# Fitting a two-helix binder to a pleckstrin-like domain protein

A methionine projects from a long helix of the target, where both helices of the starting binder close around it. The target is the putative pleckstrin-like domain-containing family A member 8 from Deuterostomia, possibly just one domain of that protein. Every structure and binding effect described here is computed, and none is measured.

Target sequence: MPEMEGILYKWTNYVSGWQPRWFILDKGILAYYKSQDEVGQGCKGSVKLACCEIDVHGTDPTRVDLIIPGEQHFYVKGTSEAERQRWLVALGSAKACLTDSIVHQGKEESDSNMRSKMSELRLYCDLLMQQVASVKEACEERENNQM

Starting binder: SLEEIKKDATAQLAALRRLRRQLQDIEEKGPNAEEARVLLRNANRLYDATARFLARVEEQIAAQQ

Co-folded model of the target and the binder:
Amino acid sequence: MPEMEGILYKWTNYVSGWQPRWFILDKGILAYYKSQDEVGQGCKGSVKLACCEIDVHGTDPTRVDLIIPGEQHFYVKGTSEAERQRWLVALGSAKACLTDSIVHQGKEESDSNMRSKMSELRLYCDLLMQQVASVKEACEERENNQM
Amino acid sequence: SLEEIKKDATAQLAALRRLRRQLQDIEEKGPNAEEARVLLRNANRLYDATARFLARVEEQIAAQQ
């Protein structure tokens, strides 16, 4: 089973705009298809998370941008703010795992780079805390309704 | 400073351990077990990444002494 899957809106171009796509996150690769029915028939495109930066959009709470330095920007929107947050945690934790295992061959890290990395990890952790709180609340609500 | 970063990373590992225990409890109870399992995978990955980051911070602190 993939690590996560579902509908996100992807920016295509100024003529067609935002289009729904079926996204699959698995093994550090985010791939997308025209629809869920096409998953076995070749993807429309993919992004290697180890190669991208995850940019949380400043004004649209449903939007996340994936930026591949020197190549292209990959713009996606969740179906809601809550769905964006679920994808952000999944993408961020997957990326954090991969970049730590690849990165430090040469090695010297400045204090500024380490502060930036700590901020990134803290963002993903804070979002995870919010999601755990939501799941706990839902679990408690189910217990109360079954009384 | 590197000492503040070390303190922050250490606190984050403690927070992630608490989240993992909470998620394991939810997973064992049944309701919302699938959602808890997904979140537990994410928590484990963040824990591992934060632990490796902390090790690099500590190495850099030692190198500056």

That methionine is Met118, part of a largely nonpolar strip running from target Met114 to Val135. The 65-residue binder's second helix also crosses target Val89 and Ser93. Mutations are always in the binder, and each candidate is made from and compared with the running best, initially the starting design.

## Helix 2 and the edges of the site

Candidate 1 combines Leu16Lys, Asn42His, Arg45Tyr and Ala49Phe, and is predicted to destabilize the complex greatly. Tyr45 gives up the arginine's salt bridge to target Glu3, while Lys16 brings a charge to a nonpolar contact with target Cys125. His42 keeps a hydrogen bond to target Ser93, and Phe49 reaches beyond target Ala96 to Asp100 and Leu121. Crowding or a poorly placed charge may be responsible, but no single mutation can be blamed.

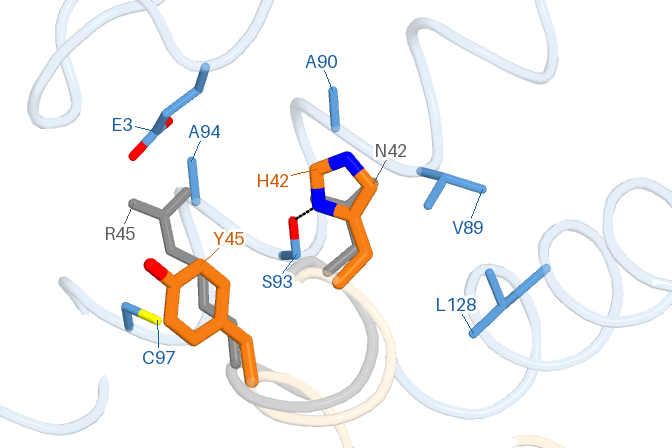
Asn42His and Arg45Tyr near target Glu3, Val89 and Ser93, with old side chains gray, new ones orange and target residues blue. In every panel, a dashed line is a polar contact in that particular model; the text follows the consensus of the predictions, so the two can differ.

Candidate 2 carries Gln22Glu, Arg41Gln, Arg56Lys and Gln64Lys, and predicted affinity stays about level. Glu22 and Lys64 form salt bridges with target Lys136 and Asp111, respectively. Lys56 still pairs with target Asp100 but loses the arginine's links to Glu109 and His104, and Gln41 stays peripheral. Gains and losses may cancel, and the set is not kept.

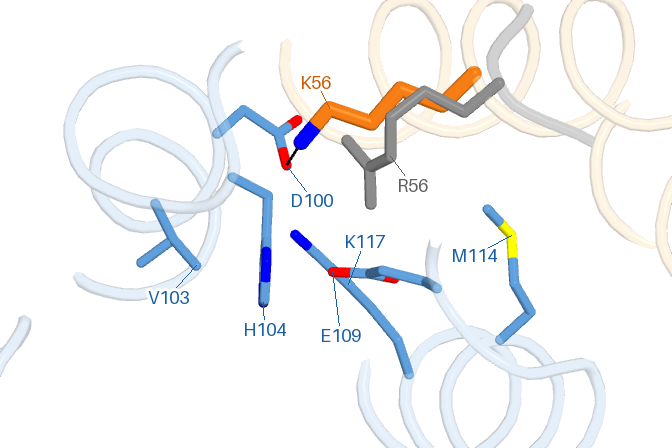
Arg56Lys beside target Asp100, His104 and Glu109.

With Gln12Val, Asn42Gln, Leu46Val and Gln64Arg, candidate 3 is predicted to stabilize the complex. Val12 gives up a hydrogen bond to the target backbone but offers a nonpolar surface to Met118, Arg122 and Cys125. Gln42 still lies against target Val89 and Ser93, without the asparagine's hydrogen bond, and the smaller Val46 retains target Ser93, Tyr124 and Leu128. Arg64 adds a salt bridge to target Asp111. The credit is shared, and all four enter the running best.

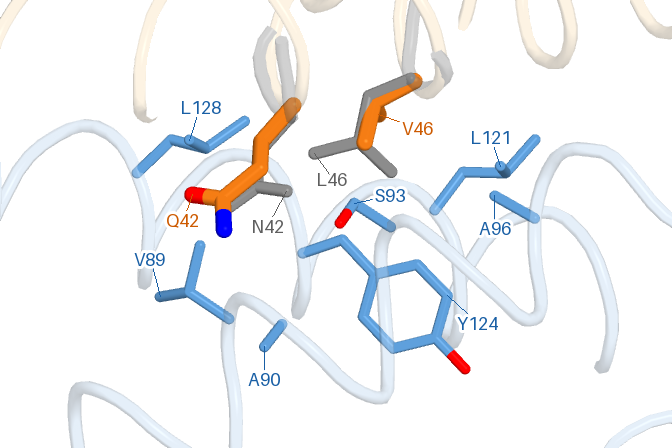
Leu46Val and Asn42Gln facing target Val89, Ser93, Tyr124 and Leu128.

Candidate 4 makes only Lys29Arg, which is predicted to be harmless but no help. At the end of helix 1, the lysine now only grazes target Glu143, whereas arginine forms a salt bridge with it. Ion pairs at an edge compete with water, which may explain the lack of gain. Lys29 stays.

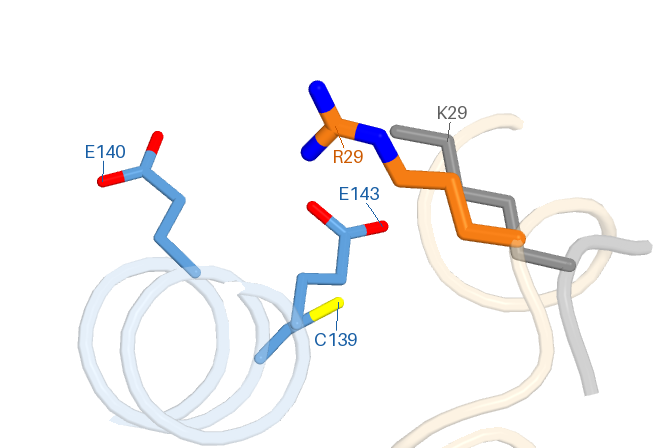
Lys29Arg near target Cys139, Glu140 and Glu143.

In candidate 5, Arg45Ala leaves predicted affinity essentially unchanged. Alanine loses the salt bridge to target Glu3 and most of the contact with Ser93 and Cys97. That bridge therefore seems dispensable, and its loss alone is unlikely to explain candidate 1. The running best retains Arg45.

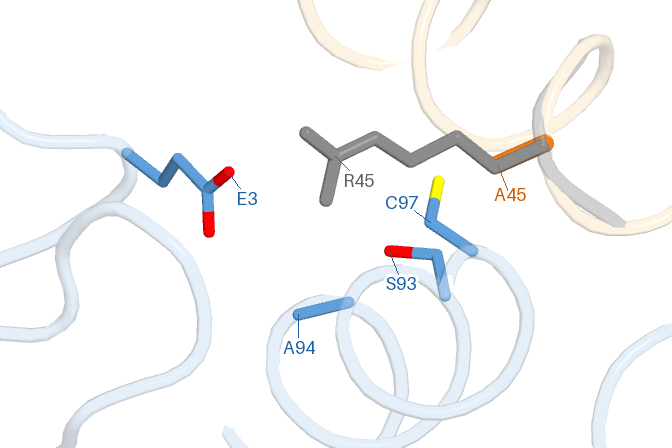
Arg45Ala opposite target Glu3, Ser93 and Cys97.

## The middle of the interface

Candidate 6 introduces Leu19Gly, and predicted affinity increases. The leucine sits in helix 1 against target Leu128, Met129 and Val132, a patch that glycine hardly reaches. Further along, binder Ile26 gains contact with target Lys136 and Cys139, and Lys29 with Glu143. Removing bulk may let the helix settle differently, but the contacts do not fully explain the result, especially as glycine usually weakens a helix. Gly19 is carried forward.

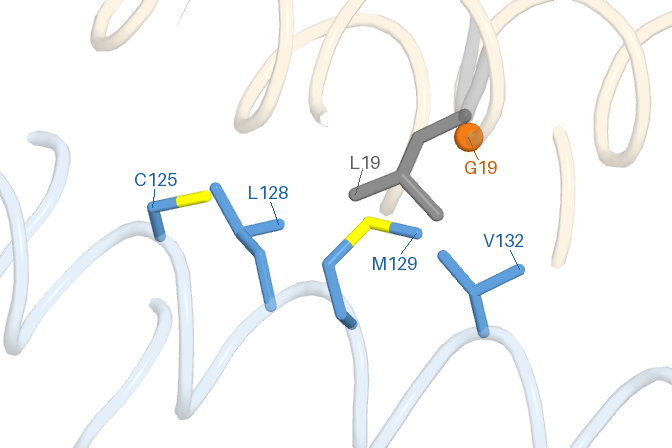
Leu19Gly over target Leu128, Met129 and Val132.

Candidate 7, with Ala9Ser, Glu35Leu and Ala49Val, is computed to be unfavorable. Ser9 places a hydroxyl by the nonpolar target Met118. Leu35 adds target Arg86 to its contact with Val135, and Val49 spreads from target Ala96 to Cys97 and Leu121. Meanwhile binder Asn32 loses its hydrogen bond to the backbone of target Cys139. Both enlargements of Ala49 occur in rejected sets, hinting at limited room without proving it.

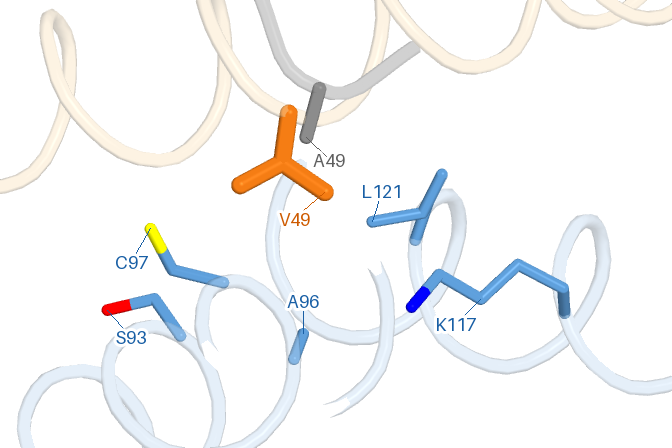
Ala49Val among target Ala96, Cys97 and Leu121.

## The patch around target Val89 and Ser93

Candidate 8 brings together Gln42Met, Arg45Glu, Thr50Arg and Arg52Lys, and predicted affinity decreases sharply. No reliable binding pose emerges, so the new contacts are unknown. In the running best, Arg45 and Arg52 pair with target Glu3 and Asp100, Gln42 covers target Val89 and Ser93, and Thr50 lies near target Leu121. Repulsion between Glu45 and target Glu3, or a large charged Arg50 beside a leucine, are plausible but untested causes. The set is dropped.

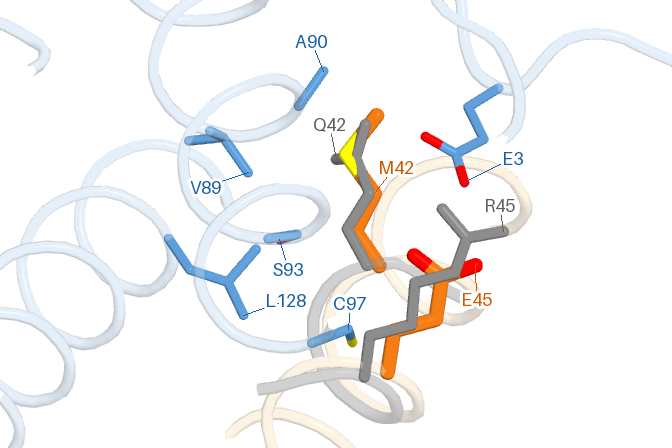
Gln42Met and Arg45Glu with target Glu3, Val89 and Ser93.

The single mutation in candidate 9, Gln42Glu, is predicted to be very harmful. Glutamate keeps the contacts with target Val89 and Ser93 and even adds a hydrogen bond to the serine. Because the two side chains have nearly the same shape, charge is the likely problem: one hydrogen bond may not repay the cost of drawing a carboxylate out of water. Gln42 remains.

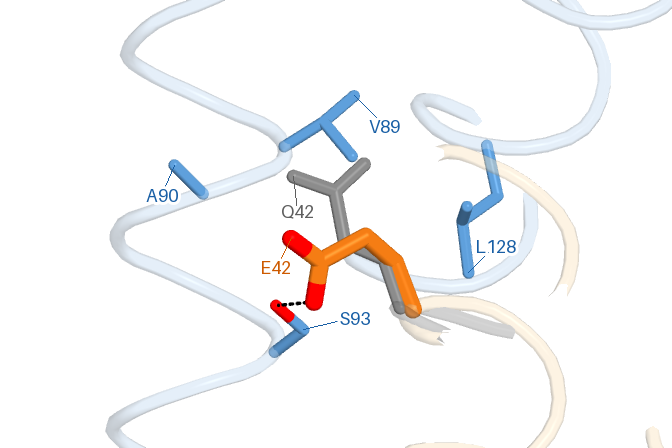
Gln42Glu against target Val89, Ala90 and Ser93.

## Helix 1 and the connecting loop

Candidate 10 contains Leu2Pro, Asp8Glu, Asn32Gly and Thr50Val, and together they are computed to be neutral. The longer Glu8 pairs with target Arg115 as well as Arg122, Pro2 adds contact with target Met114, and Val50 meets target Leu121. In the loop, Gly32 gives up the asparagine's packing and its hydrogen bond to the backbone of target Cys139. These effects may offset one another, and none of the mutations is retained.

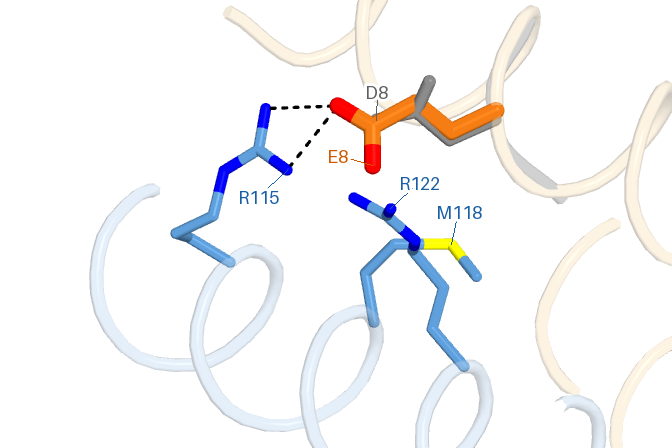
Asp8Glu near target Arg115, Met118 and Arg122.

For candidate 11 the mutation is Gln24Arg, and predicted affinity scarcely moves. Neither side chain at this helix 1 position makes lasting contact with the target, so the added charge has no evident partner. The running best is unchanged.

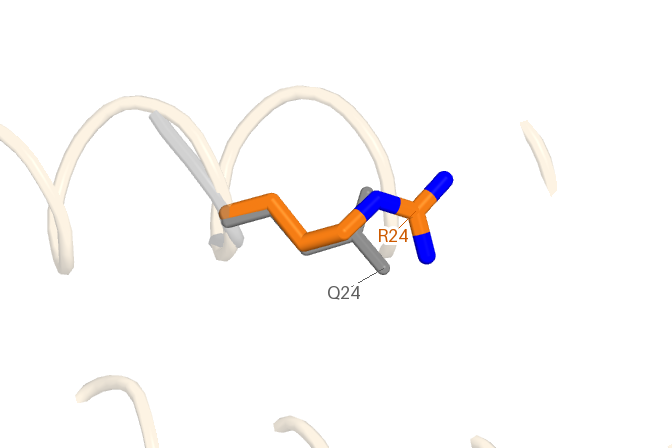
Gln24Arg, with no target residue close enough to be drawn.

Candidate 12 joins Asp8Ala, Ile26Phe, Lys29Leu and Gln42Ala, and is predicted to destabilize the complex. Ala8 and Leu29 lose salt bridges to target Arg122 and Glu143, respectively, and Ala42 largely withdraws from target Val89 and Ser93. Phe26 touches the same target residues as isoleucine, namely Val135, Lys136 and Cys139. The losses probably add up with little to compensate, and the candidate is set aside.

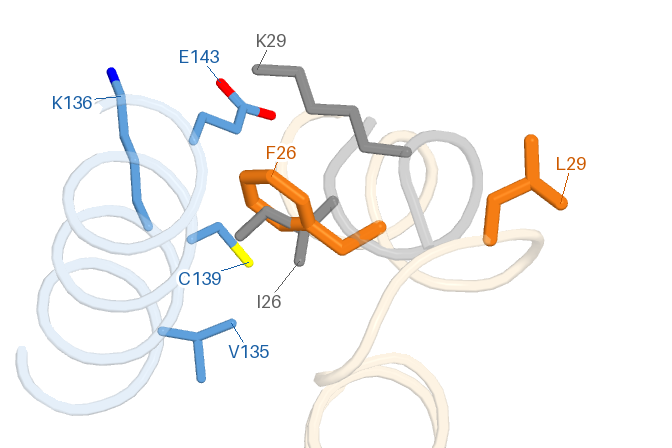
Ile26Phe and Lys29Leu along target Val135, Lys136, Cys139 and Glu143.

## Helix 2 and its neighbors across the interface

Candidate 13 restores a starting residue through Gln42Asn, and is computed to be unfavorable. Asparagine still touches target Val89 and Ser93, but binder Asp8 and Arg45 lose packing against target Arg122 and Glu3, respectively. Since the amide is conserved, glutamine's extra reach seems to matter. Gln42 stays, and this comparison suggests that it contributed to the predicted gain in candidate 3.

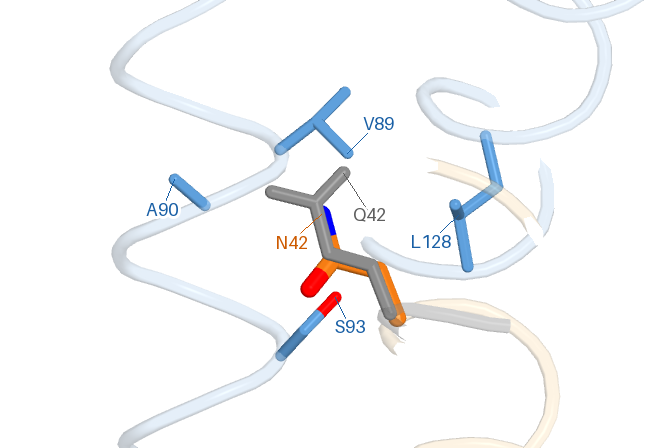
Gln42Asn beside target Val89, Ser93 and Leu128.

In candidate 14, Ile26Tyr, Pro31Leu, Gln42Tyr and Ala43Trp lower the predicted affinity. Tyr42 adds target Ala90, and Trp43 extends from target Leu128 to Met129 and Val132, the patch vacated by binder Leu19. Tyr26 keeps the isoleucine's partners, while Leu31 trades target Arg142 for Cys139. Binder Asp8 and Val12 both lose packing on target Arg122, so the extra bulk may be shifting the binder. The set is discarded.

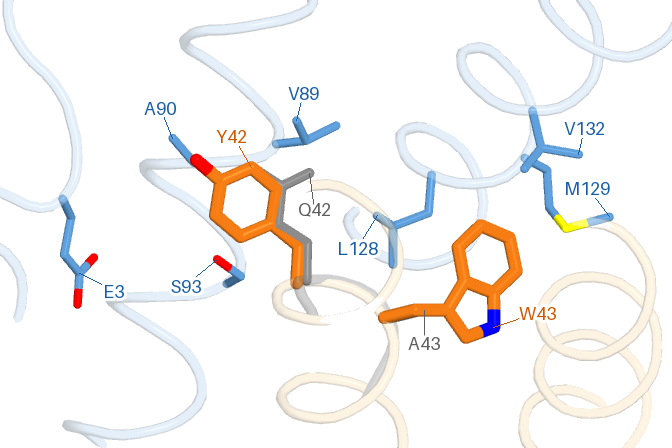
Gln42Tyr and Ala43Trp near target Val89, Ser93, Leu128, Met129 and Val132.

Candidate 15 groups Leu2Met, Leu16Val, Leu39Ile and Phe53Trp, and is predicted to be harmful. Phe53 nestles among target Met114, Lys117, Met118 and Leu121, but the larger tryptophan loses Met118. Met2 and Val16 add target Met114 and Leu128, respectively, and Ile39 keeps target Gln131 and Val135. A poorer fit of the ring is a reasonable suspect, though it is not tested alone. None of these mutations is kept.

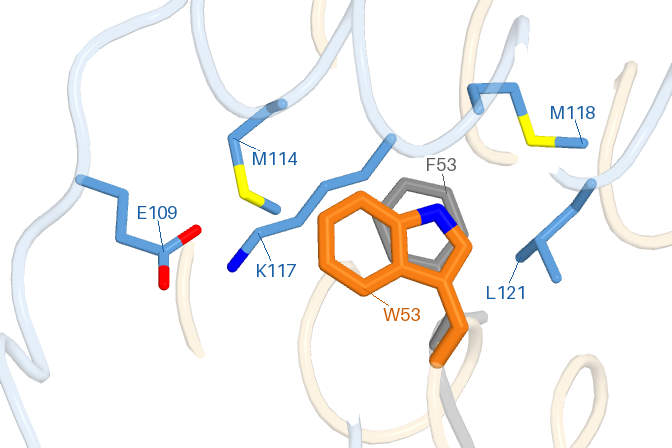
Phe53Trp among target Met114, Lys117, Met118 and Leu121.

## The charged flanks

Candidate 16 makes Ala15Glu, Arg45Lys and Asp48Glu, a combination predicted to be helpful. Where alanine makes only slight contact, Glu15 rests on target Cys125 and forms a salt bridge with Arg122, despite the like charge of nearby target Asp126. Binder Asp8 loses its packing on that arginine. Lys45 preserves the bridge to target Glu3, and position 48 remains without a steady partner. Glu15 is the likeliest contributor, although it is not isolated, and all three are carried forward.

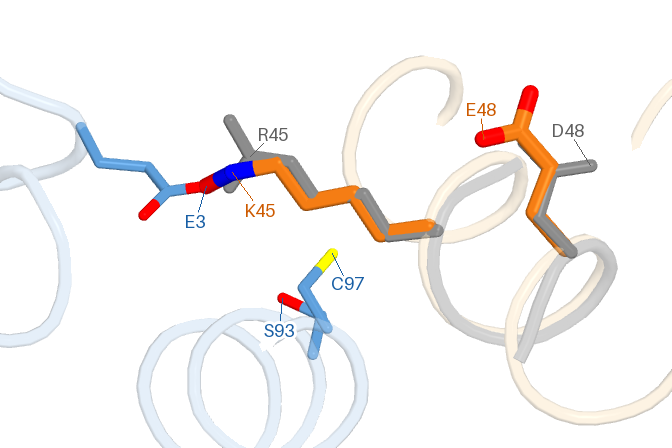
Arg45Lys and Asp48Glu, shown with target Glu3, Ser93 and Cys97.

## What the target asks of a binder

The best design overall is candidate 16, which carries Gln12Val, Ala15Glu, Leu19Gly, Asn42Gln, Arg45Lys, Leu46Val, Asp48Glu and Gln64Arg. Its predicted affinity is far higher than that of the start, and its interface is modelled with confidence.

Final binder: SLEEIKKDATAVLAELRRGRRQLQDIEEKGPNAEEARVLLRQANKVYEATARFLARVEEQIAARQ

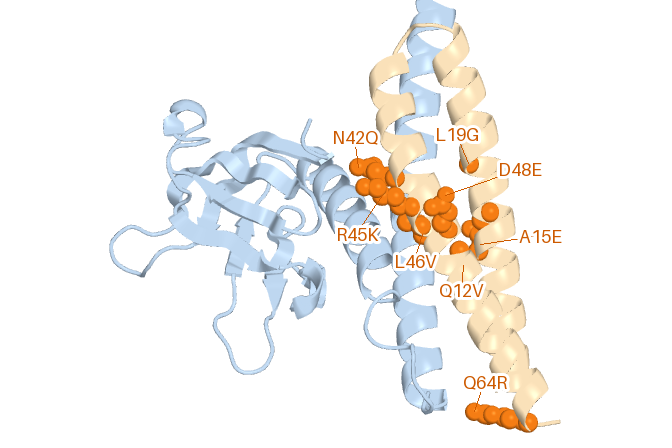
The whole final complex, with the target pale blue, the binder pale orange and side chains that differ from the start as orange spheres.

The predictions favor a nonpolar core of moderate bulk. Binder Ile5, Ala9, Phe53 and Val57 cover target Met114 and Met118. Binder Val12 and Leu16 meet target Cys125, Ala43 and Val46 meet Leu128, and Leu23, Ile26 and Leu39 continue the seam over Val132 and Val135. The clearest single-position preferences are glycine over leucine at binder position 19, and a long, neutral amide at position 42, facing target Val89 and Ser93.

Around this core, the favored design matches charges: binder Glu15 with target Arg122, Lys29 with Glu143, Lys45 with Glu3, Arg56 with Glu109 and Arg64 with Asp111. Individual bridges can count for little, as positions 29 and 45 suggest.

Above all, the predictions argue against glutamate at binder position 42, and more mildly against shortening it to asparagine. With less certainty, because the mutations come in groups, they also discourage larger side chains at positions 26, 43, 49 and 53, and an acid at position 45 opposite target Glu3.